The target was a DUF5069 domain-containing protein from Verrucomicrobiota: MPSVPGLRSAREKVGRLVYFGRMLDKVRLHARGLLPPDFVTNLGYGVPRSLDGRCCTFLGVRYEALVARVLQGGSDEEILAWAHANGTPRSDADCELFNAFMSKRGWRDDGSETLRRRIVEFGLTGKPIDTYFDLFDYDEGRAS

The starting nanobody, numbered sequentially rather than by an antibody scheme, was: EVQLVESGGGLVQAGGSLRLSCVASGITVRDNLLAWYRQPPGNERDWVATIFDTIIVYADSVKGRFTVSRDNAKNTLYLQMNSLEPEDTATYYCWDYYRNIWGQGTLVTVSS

Computed backbone of the complex, before any changes:
Amino acid sequence: MPSVPGLRSAREKVGRLVYFGRMLDKVRLHARGLLPPDFVTNLGYGVPRSLDGRCCTFLGVRYEALVARVLQGGSDEEILAWAHANGTPRSDADCELFNAFMSKRGWRDDGSETLRRRIVEFGLTGKPIDTYFDLFDYDEGRAS
Amino acid sequence: EVQLVESGGGLVQAGGSLRLSCVASGITVRDNLLAWYRQPPGNERDWVATIFDTIIVYADSVKGRFTVSRDNAKNTLYLQMNSLEPEDTATYYCWDYYRNIWGQGTLVTVSS
Repeated sequence: MPSVPGLRSAREKVGRLVYFGRMLDKVRLHARGLLPPDFVTNLGYGVPRSLDGRCCTFLGVRYEALVARVLQGGSDEEILAWAHANGTPRSDADCELFNAFMSKRGWRDDGSETLRRRIVEFGLTGKPIDTYFDLFDYDEGRAS
Repeated sequence: EVQLVESGGGLVQAGGSLRLSCVASGITVRDNLLAWYRQPPGNERDWVATIFDTIIVYADSVKGRFTVSRDNAKNTLYLQMNSLEPEDTATYYCWDYYRNIWGQGTLVTVSS
């Protein structure tokens, strides 16, 4: 799949958090009609175990409240500050654990079977993909 | 099938008021993230307001003048627009976030 302009890597941080910036990008692109349909099914809809859902649970905010805040505008840093103020304050140690979990999602965990199926479906068999973050990089052309 | 139908647009003098309606079918206004957008003539759509549950957020340009509400029994979202200015002239749209469904729009023209 070709790259999606304006969609950053899940590995990029806002503040001390991986993934958060990518989640914001998806909301913004979707609101502008620029998010490809394949990504729309992955918006934080109804699934607390999705990466969007896990990020929101970590922050202590509802996904839809985050969406409402993102649509208001402002920088990533302003929105992260809002999430901390309206959710659960998180220590550096908390963020380190979150980053490790998110970065390794799909490796030897209950998401691994689904990841293996997605690799085949995306035509990426044989690529060194161990996690969902790896999958995104190969699918979106950041890795080859 | 999800459908959103806006109504209530028209011509109004500056300083006047209008109330727009968005009637939903196929989803409930109570349980979904909905937004009002507007498209001024010759311009891109601009976000106006978002409602989800008890959370309502407004664009700075309309704060204090526009109010979003809903009637769950009629499955209808409202936009009350007060103190209208010529810059508010636009086609107004109701939008369902999750399904990316837009209404057909209702035109508001504010004359000076």

Every structure and binding outcome here was computed, and none was measured.

We begin with the swap T50K in the binder's CDR2, where Thr50 rested against the target's Ala68. Predicted binding after T50K was far weaker, and the binder had no reliable placement on the target. A long, charged lysine probably fitted poorly where a small threonine had met the helix.

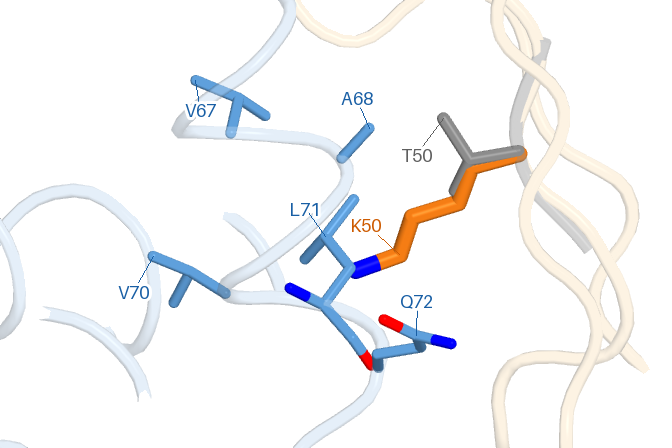
T50K is laid onto the earlier pose near target Ala68 and Leu71, with the old side chain gray, the new one orange and target residues blue. Dashes in these pictures mark polar contacts in a single prediction; the text goes by what most predictions agree on, which may be fewer bonds.

L33R changed CDR1, where Leu33 lay against the target's Glu64 and Val67. With L33R, modelled binding weakened sharply, and no dependable complex emerged. Arginine might seem a natural partner for Glu64, but the nonpolar contact with Val67 probably mattered more.

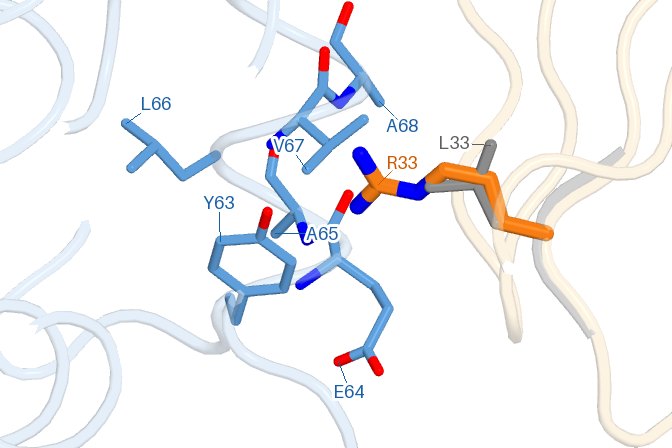
L33R is overlaid on the earlier pose beside target Glu64, Val67 and Ala68.

Y97R took us to CDR3. Tyr97 nestled among the target's His30, Leu43, Tyr63 and Val67, with a hydrogen bond to Tyr63 and a backbone hydrogen bond to His30. Against the best design so far, still the starting sequence, Y97R was predicted to make a much poorer binder. Its placement was uncertain, plausibly because this largely nonpolar pocket suited a ring better than a charge.

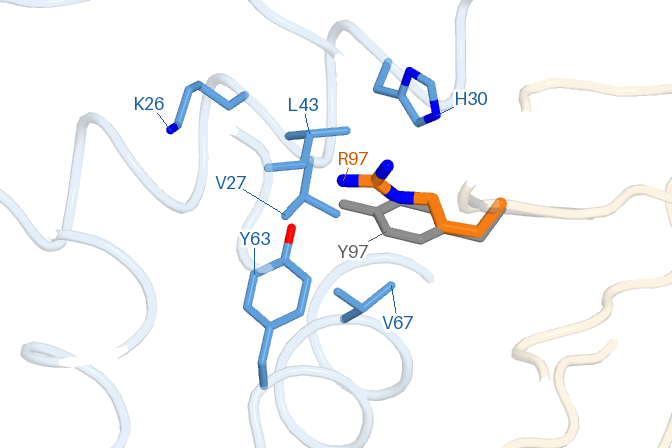
Y97R is set on the earlier pose among target His30, Leu43, Tyr63 and Val67.

Y97A with R99G trimmed that same ring to a methyl group and removed the side chain of binder Arg99, which had no lasting target contact. For this variant, computed binding deteriorated severely, leaving no clear docking position. An emptied pocket or a floppier loop could have been responsible.

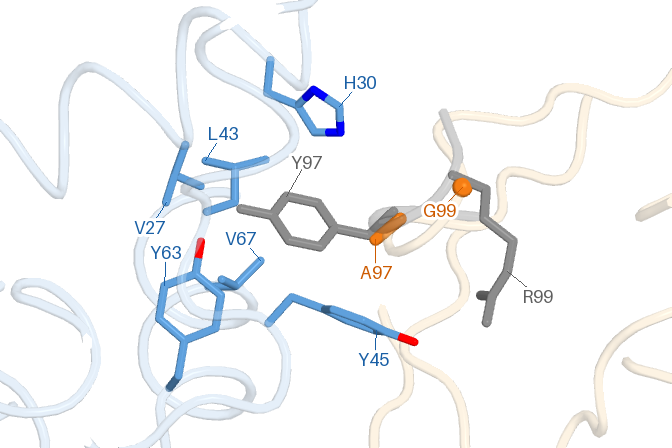
Y97A and R99G appear on the earlier pose near target His30, Leu43 and Tyr63.

T50R and F52Y came together in CDR2, where Thr50 touched the target's Ala68 and Phe52 its Arg62 and Glu64. The pair was a large predicted loss for binding, with no trustworthy arrangement of the chains. That echoed the lysine at position 50, although the added hydroxyl at 52 could also have contributed.

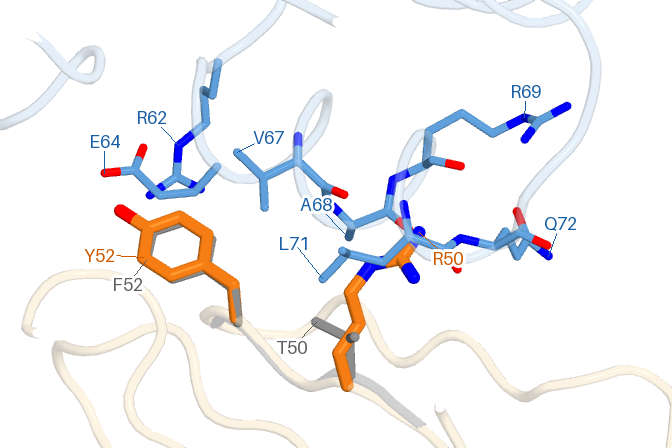
T50R and F52Y are laid onto the earlier pose near target Arg62, Glu64 and Ala68.

L33K with Y98W replaced both the leucine facing target Glu64 and Val67 and CDR3's Tyr98, which touched target Tyr45, Tyr63 and Glu64 and hydrogen-bonded to that glutamate. The sequence containing both was predicted to bind far more loosely and found no settled position. A charge at 33 was again a suspect, but the bulkier tryptophan could not be cleared.

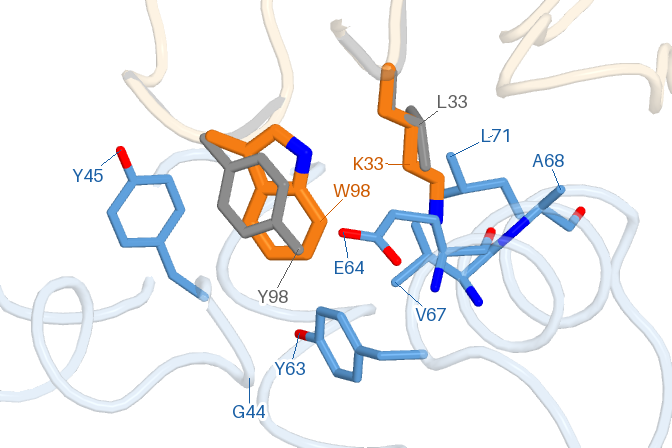
L33K and Y98W are overlaid on the earlier pose near target Tyr45, Glu64 and Val67.

L33M put methionine in place of that leucine beside the target's Glu64 and Val67. Predicted binding after L33M was stronger, and this became the best design so far. Met33 kept both contacts, while binder Val57 gained one with target Ala68 and binder Tyr98 lost its contact with Tyr45. A flexible, uncharged chain may have fitted the helix more comfortably.

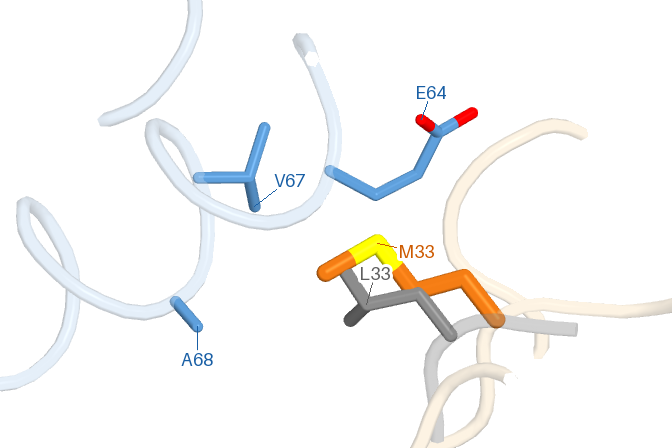
L33M is shown with target Glu64, Val67 and Ala68.

On that background, V57T altered a CDR2 valine lying against the target's Ala68 and Gln72. With V57T, modelled binding improved, and the swap was carried forward. Thr57 only grazed those residues, so the contacts did not explain the gain. Perhaps a polar group suited this edge of the interface.

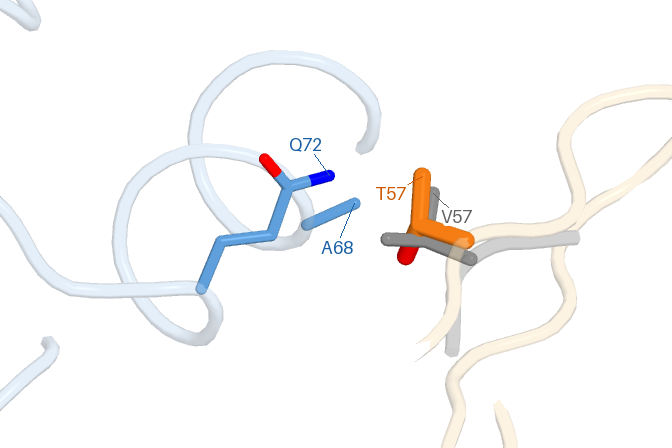
V57T is shown beside target Ala68 and Gln72.

F52P with Y98D removed two binder rings, Phe52 from the target's Arg62 and Glu64, and Tyr98 from its Tyr63 and Glu64. Against the best design so far, the pair was predicted to make a far poorer binder. The nanobody docked differently, with Pro52 making no consistent contact. Asp98 formed a salt bridge to target Arg49, a hydrogen bond to Thr114 and a backbone hydrogen bond to Arg118. Those new bonds apparently could not make up for the original fit.

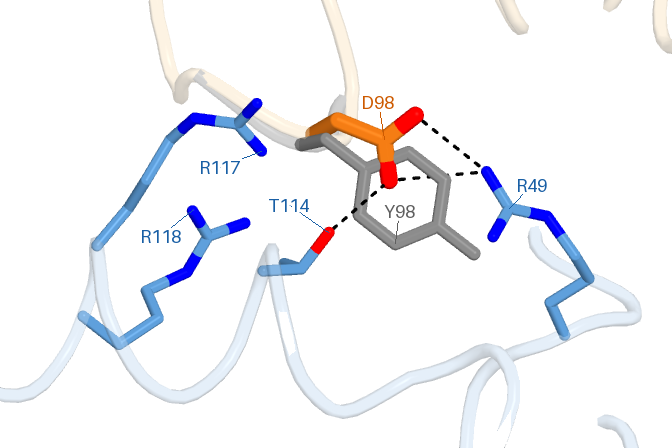
Y98D is shown near target Arg49, Thr114 and Arg118, with the old binder laid onto the new pose.

Y97F removed just the hydroxyl from binder Tyr97, the pocket residue hydrogen-bonded to target Tyr63. For this variant, predicted binding persisted about unchanged, and the swap was not adopted. Phe97 lost that bond but kept the packing and the backbone bond to target His30, suggesting that the ring did most of the work.

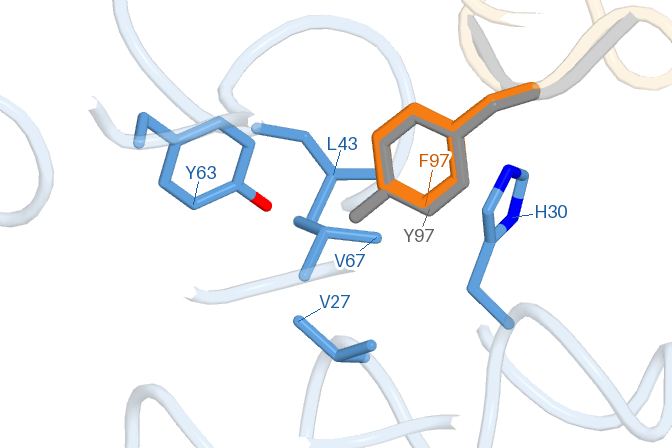
Y97F is shown among target His30, Leu43, Tyr63 and Val67.

M33S shortened binder Met33, which by now touched the target's Glu64, Val67 and Ala68. It was a large computed loss for binding, and the complex became uncertain. Serine was probably too small and polar to cover that patch, so avoiding a charge was not enough.

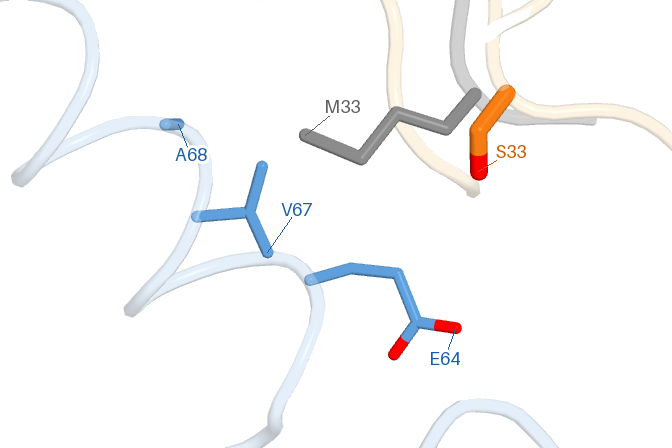
M33S is shown with target Glu64, Val67 and Ala68.

Y98K replaced the binder tyrosine that leaned on target Tyr63 and Glu64 and hydrogen-bonded to the latter. The sequence containing Y98K was expected to bind more loosely. Lys98 touched target Tyr45 and formed no salt bridge with Glu64, while binder Met33 lost contact with Ala68. An opposite charge nearby seemed no substitute for tyrosine's geometry.

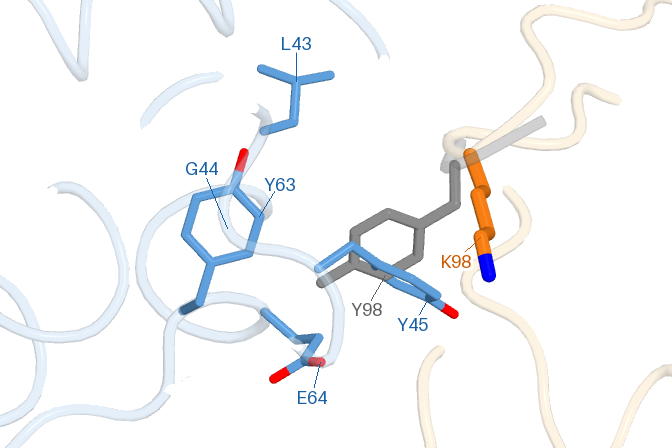
Y98K is shown near target Tyr45, Tyr63 and Glu64.

I55L with Y98R changed the same tyrosine along with CDR2's Ile55, which sat against target Ala65. Predicted binding after these swaps was far weaker. Leu55 still met Ala65, Arg98 touched target Tyr45 instead of Tyr63 and Glu64, and binder Asp31 gained a backbone hydrogen bond to Tyr45. Losing the tyrosine's contacts probably hurt, though the leucine's share was unknown.

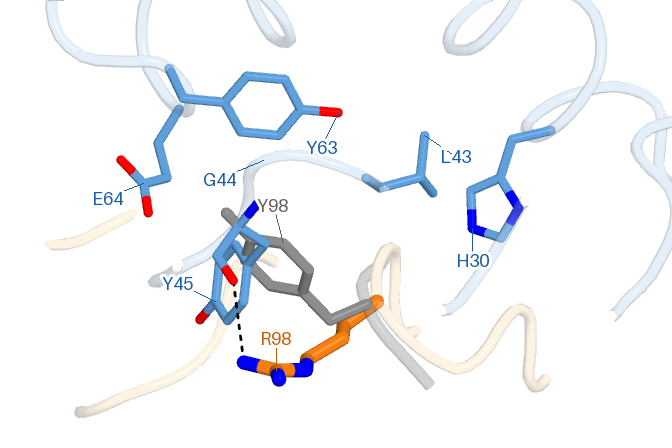
Y98R is shown near target Tyr45, Tyr63 and Glu64.

Y98H put a smaller, polar ring where binder Tyr98 met the target's Tyr63 and Glu64. With Y98H, computed binding weakened. His98 also contacted only target Tyr45, perhaps because it was too short to reproduce the bond to Glu64.

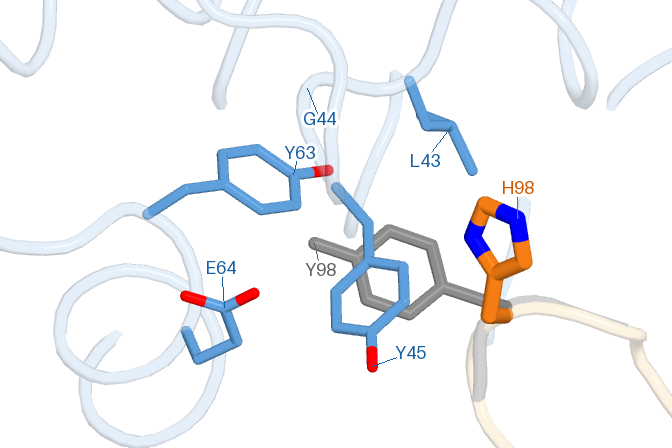
Y98H is shown beside target Tyr45, Tyr63 and Glu64.

N32S with Y97F paired a swap at CDR1's Asn32, which had no persistent target contact, with removal of the hydroxyl from the ring beside target His30 and Tyr63. Against the best design so far, the pair was predicted to make a better binder, and both swaps were kept. Ser32 made no regular contact either, and Phe97 held the pocket as it had before. Since Y97F alone had been neutral, serine probably helped, by itself or together with phenylalanine, but the contacts did not show how.

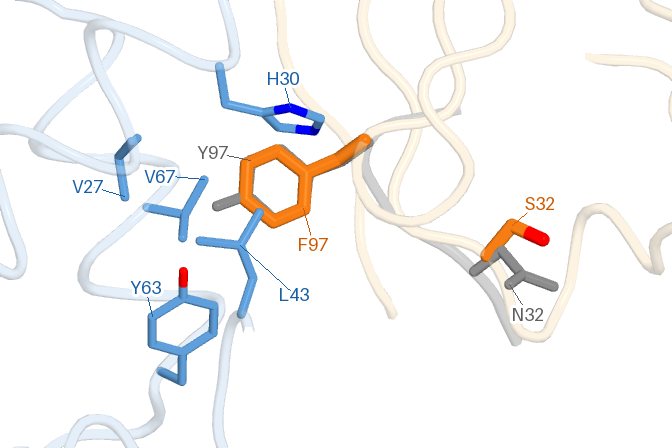
N32S and Y97F are shown with target His30, Leu43, Tyr63 and Val67.

On that design, Y98F took the hydroxyl from binder Tyr98, which still touched target Tyr63 and hydrogen-bonded to Glu64. For this variant, predicted binding deteriorated greatly. Phe98 touched target Tyr45, Tyr63 and Glu64 without the hydrogen bond. Binder Phe97 traded target Tyr63 for Val27, and binder Phe52 lost Arg62. The hydroxyl probably mattered here, though lysine and histidine had lost the same bond at less cost on the earlier design, so the wider shifts may have contributed.

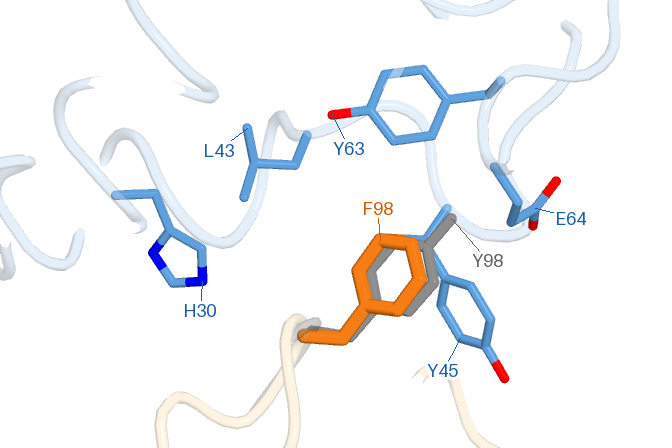
Y98F is shown near target Tyr45, Tyr63 and Glu64.

The best design overall carried N32S, L33M, V57T and Y97F, and was predicted to bind far better than the start, with a confidently modelled interface: EVQLVESGGGLVQAGGSLRLSCVASGITVRDSMLAWYRQPPGNERDWVATIFDTIITYADSVKGRFTVSRDNAKNTLYLQMNSLEPEDTATYYCWDFYRNIWGQGTLVTVSS

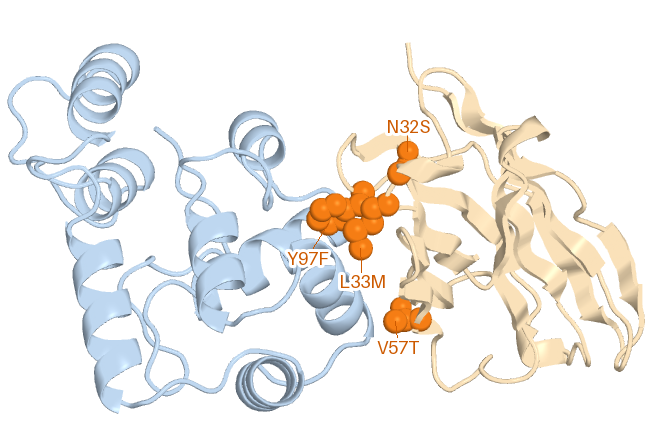
The final complex is shown with the target pale blue, the binder pale orange and the side chains changed from the start as orange spheres.

So what did this target want? The predictions favored a sizeable nonpolar side chain at binder position 33, best of all methionine among those tried, against target Glu64, Val67 and Ala68. They favored phenylalanine or tyrosine at 97, in the pocket by target His30, and specifically tyrosine at 98, hydrogen-bonded to Glu64. The binder's Ser32 and Thr57 belonged to the favored design despite making little contact.

Around that core, the binder retained Trp47 against target Leu71 and Gln72, a small Thr50 against Ala68, Phe52 against Arg62 and Glu64, and Ile55 against Ala65. Its Asp53 formed a salt bridge to target Arg62, while its Trp95 and Asn100 met His30. Of these, only Thr50 was ever varied alone. The predictions argued against long, positive side chains at 33, 50, 97 and 98, against serine at 33, and against giving up the hydroxyl at 98.